Side-chain edits in a nanobody against a DUF1905 domain

The site on this DUF1905 domain-containing protein from Actinomycetota posed a problem of mixed chemistry: aromatic and aliphatic side chains, which favor burial, lay beside lysines and an arginine, which need water or a polar partner. All structures and outcomes described here are a model's predictions, plausible but untested by experiment.

Target sequence: MVTKFKGVMIEWRGPSPFYFVPIPEGPSKKIKAMAAQLSYGWGVIPVLGKIGKTDFSTALIPKDGLYYLPIKNAVRFAEKLEVGSEVSVSISVGS

Starting nanobody, the initial lead: QVQLVESGGGLVQPGRSLRLSCAASGYTSILPFMAWYRQAPGKQRELVASILGHDDIYYADSVKGRFTISRDNGKNTVYLQMNSLKPEDTAVYYCNVILLDYWGQGTQVTVSS

Here is the predicted structure of the unmutated complex.
């Protein structure tokens, strides 16, 4: 299942900052419905993602009724992403 | 509601090894983004290692090559293998679920010559 959305990249603080894109409510509900149908009772929702020309793999984090997409440094640097910028994202769940 | 319990700390001599465990309960799925932090007396808490999903791993420069983070998805448990321990590794070690701000109570590691 492929889901496309736009979200704003945020920084979650720490000694080494972590970067995430909160997934909007609509796409988050679709992902939750898919997770409930699949054997994700193991807690990992692996995704393949694309931002610009950069493909990546990661796992989604549930928070406050939404899913959060972690953004690795390699992706952030390759696509020159900045905190506060809107990012167009395509993810594939269930592969 | 999520509870994290660290274990495996202790007193060891420099150059020895310890394996810390962090068991998570009260959550029905495996937590995807877990980290180990440590806090030495009089110091700020610092990130030691993190693991996202299966293979997205980070290490602080001070521990790279000596520590290994891993996870057992079947047991909802994250491990920190600490090799070649040094006195400066002495701290309380905490596991944490990044972004969700869940913390354990900590386990003491003391490296003394």
């Amino acid at each position: 299942m492929v889901t496309k959305f736009k979200g704003v990249m945020i920084e979650w603080r720490g000694p080494s900052p972590f970067y995430f894109v909160p997934i909007p409510e609509g796409p988050s509900k679709k992902i939750k419905a898919m997770a409930a149908q699949l054997s994700y009772g193991w807690g990992v929702i692996p995704v393949l993602g694309k931002i610009g020309k950069t493909d990546f793999s990661t796992a989604l984090i549930p928070k406050d009724g939404l899913y959060y997409l972690p953004i690795k440094n390699a992706v952030r640097f390759a696509e020159k992403l900045e905190v506060g910028s809107e990012v167009s994202v395509s993810i594939s769940v269930g592969s | 509601q999520v509870q994290l319990v660290e274990s495996g700390g202790g007193l060891v001599q420099p150059g020895r090894s310890l394996r810390l465990s962090c068991a998570a309960s009260g959550y029905t799925s495996i937590l995807p983004f877990m980290a180990w932090y440590r806090q030495a007396p009089g110091k700020q808490r610092e990130l030691v290692a993190s693991i996202l999903g299966h293979d997205d791993i980070y290490y602080a420069d001070s521990v790279k090559g000596r520590f290994t983070i891993s996870r057992d998805n079947g047991k909802n448990t994250v491990y920190l293998q600490m090799n070649s321990l040094k006195p400066e590794d002495t701290a309380v070690y905490y596991c944490n679920v990044i972004l969700l701000d869940y913390w354990g109570q900590g386990t003491q590691v003391t490296v003394s010559s």

Residues were numbered sequentially along each chain, not by an antibody scheme. Every edit was made in the nanobody.

The first round put isoleucine in place of Leu99 and glutamate in place of Leu100, both in CDR3, and scored far below the start. Leu99 had filled a largely hydrophobic patch formed by the target's Trp12, Phe20, Ile61, Lys63 and Tyr68, with Leu100 against Lys63. The variant had no reliable binding geometry, despite placing an acid near that lysine.

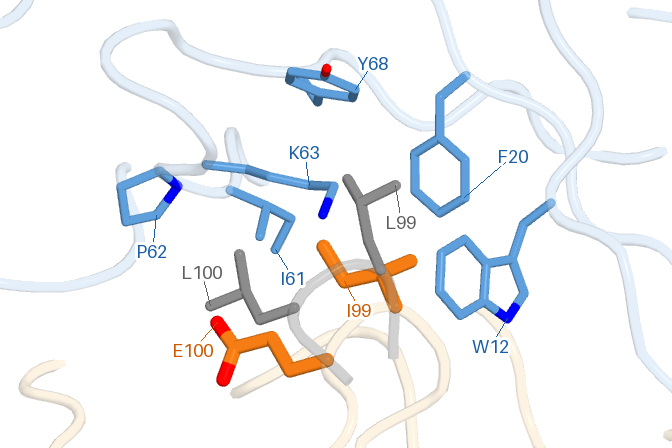
Isoleucine at 99 and glutamate at 100 near target Trp12, Phe20, Ile61, Lys63 and Tyr68, with old side chains gray, new ones orange and target residues blue. Only one of the repeated predictions is pictured each time, with dashes for its possible hydrogen bonds; the text goes by what most predictions agree on, which may be fewer bonds.

With asparagine in place of Ile30 and tyrosine in place of Pro32, both in CDR1, computed binding was about unchanged. Position 30 lost its contact with target Trp42, and position 32 traded target Ile61 for Val44. The nanobody shifted, moving its Phe33 from target Phe18 and Phe20 to Ala59 and Pro70.

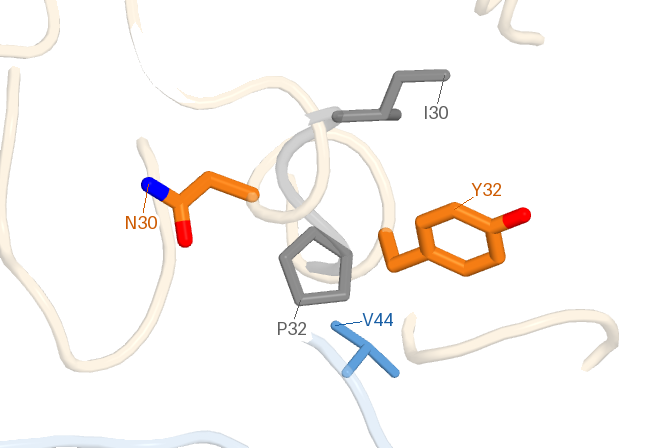
Asparagine at 30 and tyrosine at 32 with target Val44, the old binder overlaid on the new pose.

Tyrosine in place of Pro32, now with isoleucine in place of Leu99, also scored level with the start. The tyrosine again met target Val44 in a shifted pose, and isoleucine kept all of leucine's partners. That tolerance suggested that Glu100 had been the main liability in the first round.

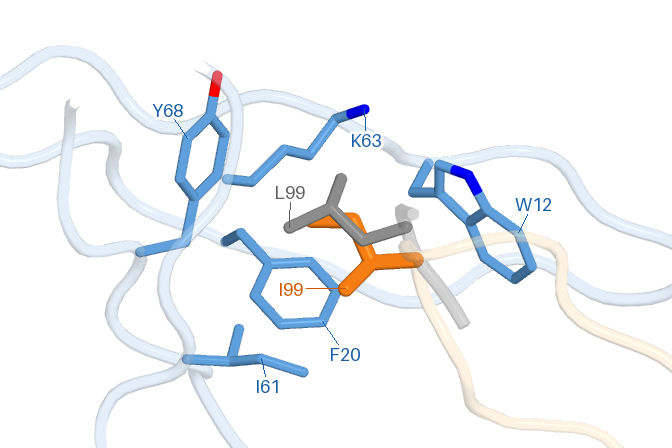
Isoleucine at 99 among target Trp12, Phe20, Ile61, Lys63 and Tyr68.

Threonine in place of Ile30 and glutamate in place of Leu99 made the modelled interaction far weaker, with no dependable pose. Since position 30 had already accepted a polar residue, the likelier cause was a charge forced among the target's aromatic rings.

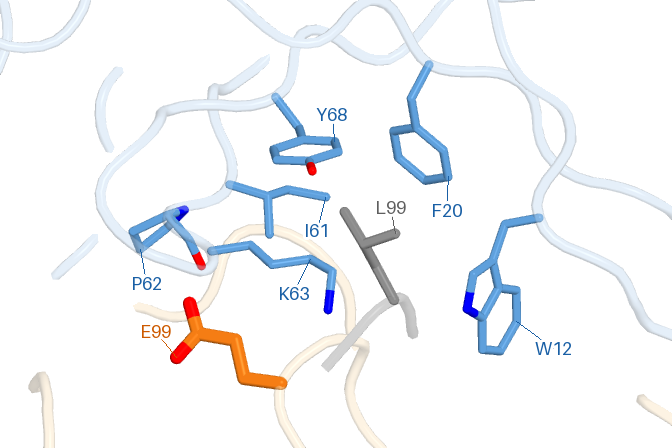
Glutamate at 99, overlaid on the earlier pose, with target Trp12, Phe20, Ile61 and Tyr68.

The next round, methionine in place of Phe33 and glutamate in place of Gly53 in CDR2, left computed binding about where it was. Methionine held target Phe18 and Phe20 but lost Ile61, while glutamate formed a salt bridge with target Lys72 in a shifted pose. Gains and losses may have cancelled.

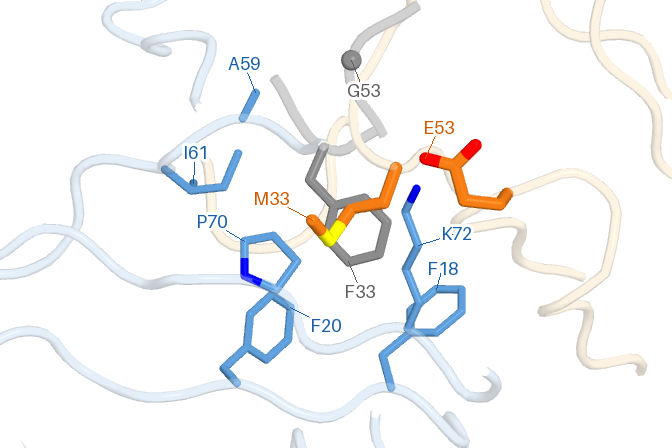
Methionine at 33 and glutamate at 53 with target Phe18, Phe20, Ile61 and Lys72.

Computed binding went down sharply with glycine in place of Leu99 and glutamate in place of Leu100. The model could not place this variant with confidence. Glycine offered no side chain to cover the target's hydrophobic patch, and the suspect Glu100 was present again.

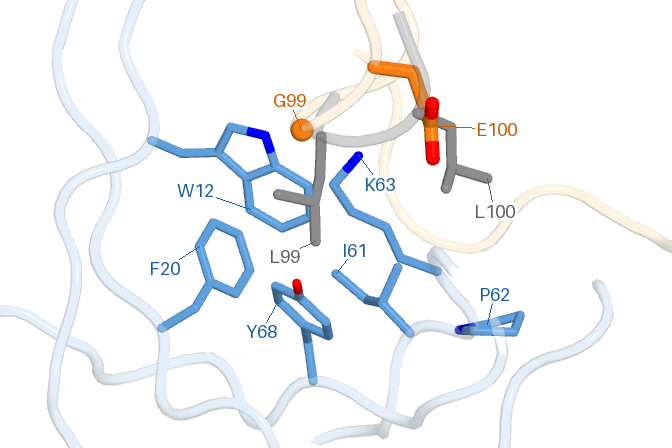
Glycine at 99 and glutamate at 100 near target Trp12, Phe20, Ile61 and Lys63.

Alanine in place of Ile30 and tyrosine in place of Leu99 were together expected to hurt greatly, and gave no settled pose. Tyrosine may have been too bulky where leucine and isoleucine had fitted, although alanine also removed most of the side chain that had touched target Trp42.

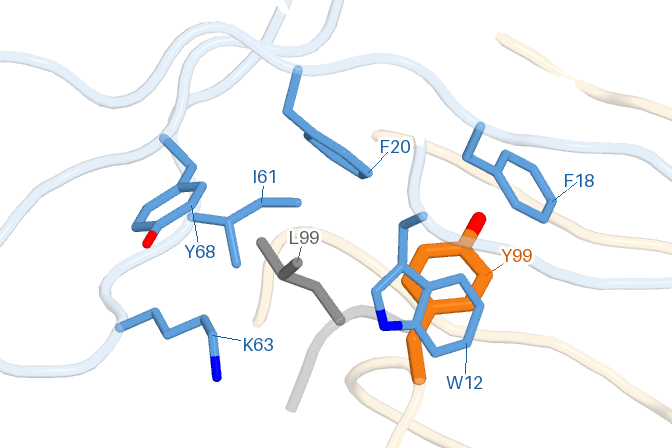
Tyrosine at 99, overlaid on the earlier pose, with target Trp12, Phe20, Ile61 and Tyr68.

A variant with leucine in place of Asn96 and valine in place of Ile98, both in CDR3, was predicted to bind more tightly. Leucine rested on target Trp12, which asparagine had only grazed, and the smaller valine added target Phe20 to Trp12 and Phe18. Nanobody Asp55 and Asp101 gained salt bridges to target Lys72 and Arg13, respectively, perhaps through closer seating. This variant became the current lead.

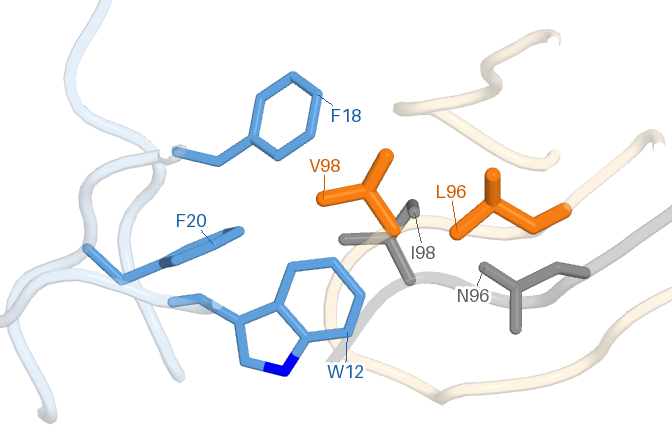
Leucine at 96 and valine at 98 against target Trp12, Phe18 and Phe20.

Phenylalanine in place of Pro32 and lysine in place of Ile57, in CDR2, scored above that lead. Proline had by then touched target Val44 and Ile61, whereas the new ring lay on the strand residues Thr58 and Ala59. Position 57 made no lasting contact before or after, so the ring was the more probable contributor, though it was not tested alone. Both edits were carried forward.

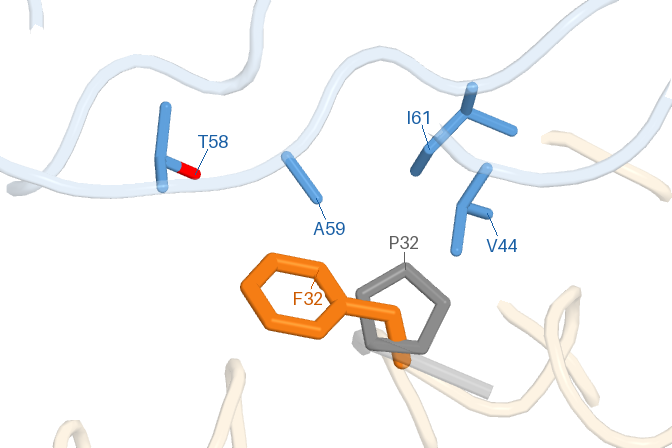
Phenylalanine at 32 with target Val44, Thr58, Ala59 and Ile61.

With tyrosine in place of Ser29 in CDR1 and asparagine in place of Leu96, the modelled interaction got weaker. Tyrosine covered target Val44 and Pro46, where serine had only brushed Val44, but nanobody residues 96 and 101 both loosened their hold on target Trp12. The current lead stood.

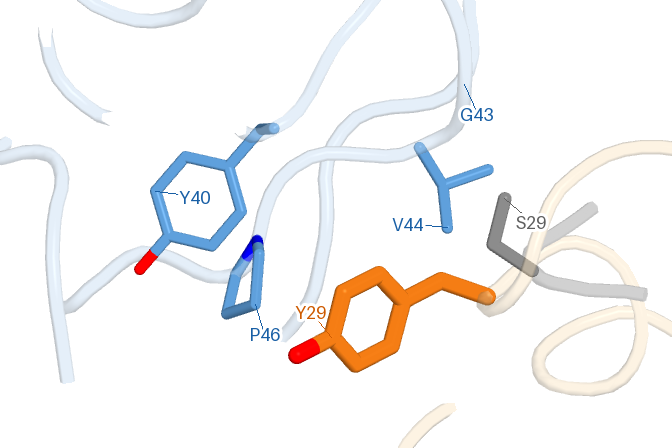
Tyrosine at 29 beside target Val44 and Pro46.

Leucine in place of Phe32 and proline in place of Val98 scored far below the current lead, without a credible pose. The edits removed the ring on target Thr58 and Ala59 and the valine on Trp12, Phe18 and Phe20. Proline may also have distorted the CDR3 backbone.

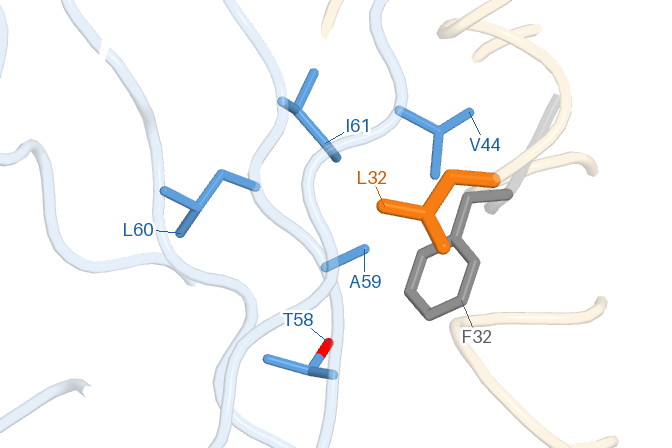
Leucine at 32 near target Val44, Thr58, Ala59 and Ile61.

Aspartate in place of His54 in CDR2, with asparagine in place of Leu96, was expected to help. Position 54 had no stable target contact either way, and asparagine only skimmed target Trp12, so the edited residues' contacts did not explain the gain. Elsewhere, nanobody Tyr27 reached target Trp42 and Phe33 regained target Ile61. This became the current lead, and its tolerance of Asn96 cast suspicion on Tyr29 in the earlier pairing.

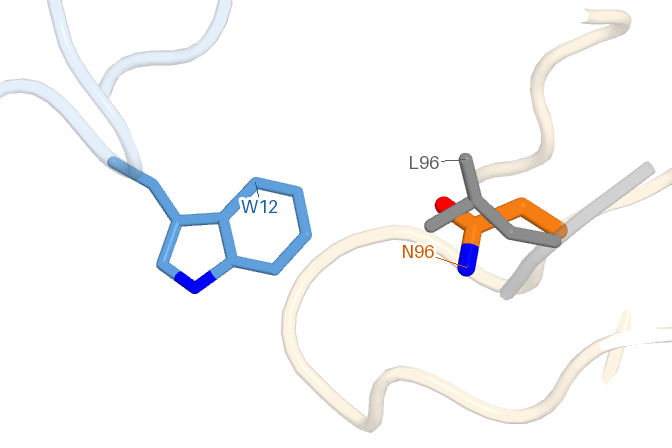
Asparagine at 96 next to target Trp12.

Computed binding went down with methionine in place of Leu52 in CDR2 and serine in place of Asn96. Methionine kept leucine's contacts with target Pro70 and Lys72, while serine lost the faint touch on Trp12. The salt bridge to Lys72 passed from nanobody Asp55 to Asp56, which gave up its hydrogen bond to the backbone of target Asn73. This rearrangement may have been the cost.

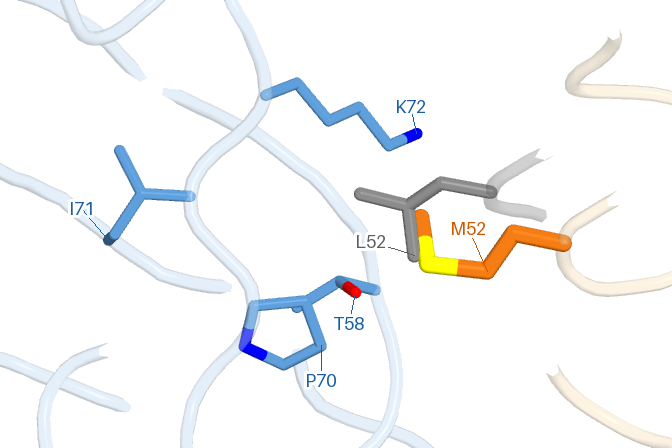
Methionine at 52 beside target Pro70 and Lys72.

Phenylalanine in place of Ser29 and tyrosine in place of Phe32 were predicted to make binding much weaker. Serine's hydrogen bond to the backbone of target Val44 disappeared, and Phe29 reached Pro46 and took over target Thr58 and Ala59, leaving Tyr32 without a partner. The two rings seemed to compete for one surface, and the shifted pose pulled nanobody Phe33 off target Phe18 and Phe20.

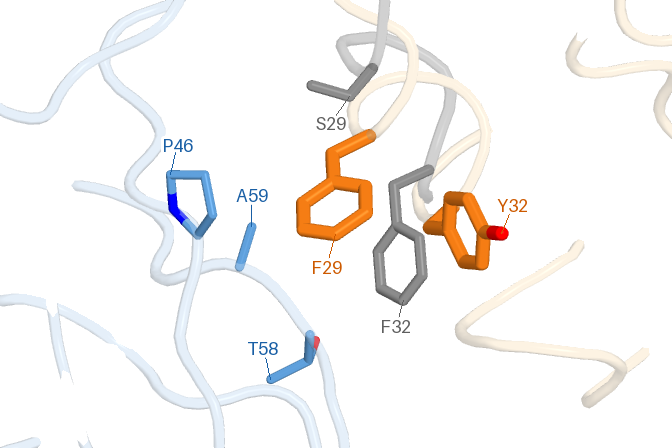
Phenylalanine at 29 and tyrosine at 32 with target Pro46, Thr58 and Ala59, the old binder overlaid on the new pose.

Proline in place of Phe32 and isoleucine in place of Val98, both starting residues, scored far below the current lead. Isoleucine kept valine's aromatic partners, but proline left target Thr58 and Ala59 for Val44. The pose moved, and nanobody Asp56 lost its hydrogen bond to target Asn73. The result supported Phe32 and Val98 as a pair without separating them.

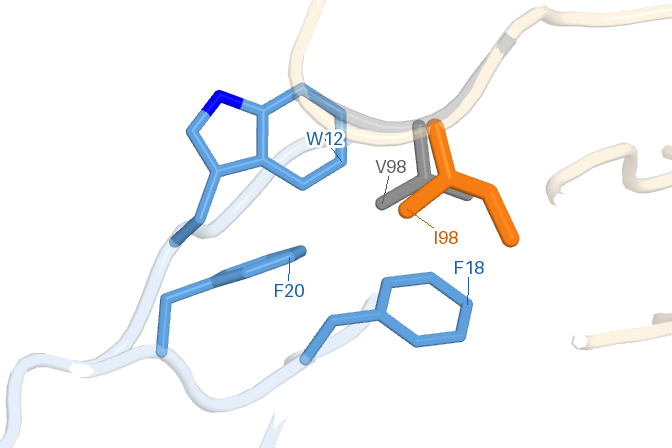
Isoleucine at 98 against target Trp12, Phe18 and Phe20.

With leucine in place of Phe33 and histidine in place of Leu99, the modelled interaction became far weaker. In a shifted pose, position 33 lost target Phe20 and Pro70 while gaining Trp12, and histidine retained only target Ile61. A polar ring appeared to be a poor substitute in the hydrophobic patch, though either edit could have contributed.

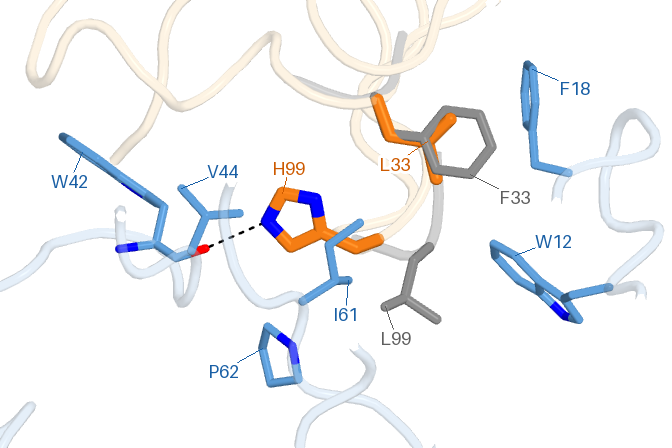
Leucine at 33 and histidine at 99 with target Trp12, Phe18 and Ile61, the old binder overlaid on the new pose.

The best design overall came from the twelfth round and differed from the start by Phe32, Asp54, Lys57 and Val98. It scored far above the starting nanobody, and its predicted interface was moderately confident.

Final sequence: QVQLVESGGGLVQPGRSLRLSCAASGYTSILFFMAWYRQAPGKQRELVASILGDDDKYYADSVKGRFTISRDNGKNTVYLQMNSLKPEDTAVYYCNVVLLDYWGQGTQVTVSS

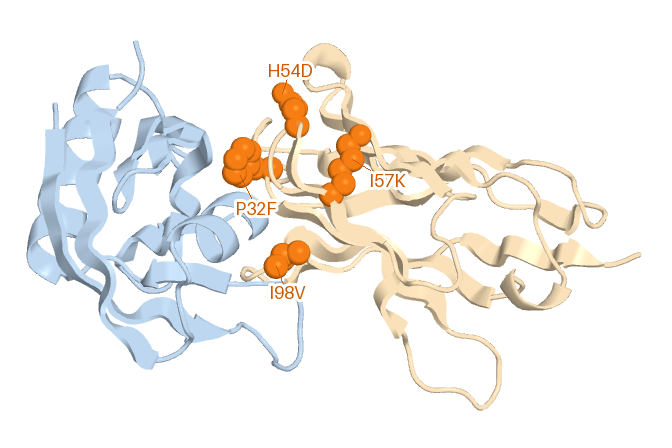
The final complex, with the target pale blue, the nanobody pale orange and side chains that differ from the start as orange spheres.

Overall, the predictions favored a hydrophobic core over the target's Trp12, Phe18, Phe20 and Ile61, supplied by nanobody Phe33, a compact valine at 98 and a branched aliphatic residue at 99, preferably leucine. They also favored phenylalanine at 32 on target Thr58 and Ala59, a small hydrogen-bonding serine at 29 beside target Val44, and leucine at 52 on target Pro70 and Lys72. At the rim, nanobody Asp55 and Asp101 paired with target Lys72 and Arg13, and Asp56 bonded to the backbone of target Asn73. The choices to avoid, all inferred from paired edits, were glutamate, glycine or rings at 99, glutamate at 100, proline at 98 and large aromatics at 29.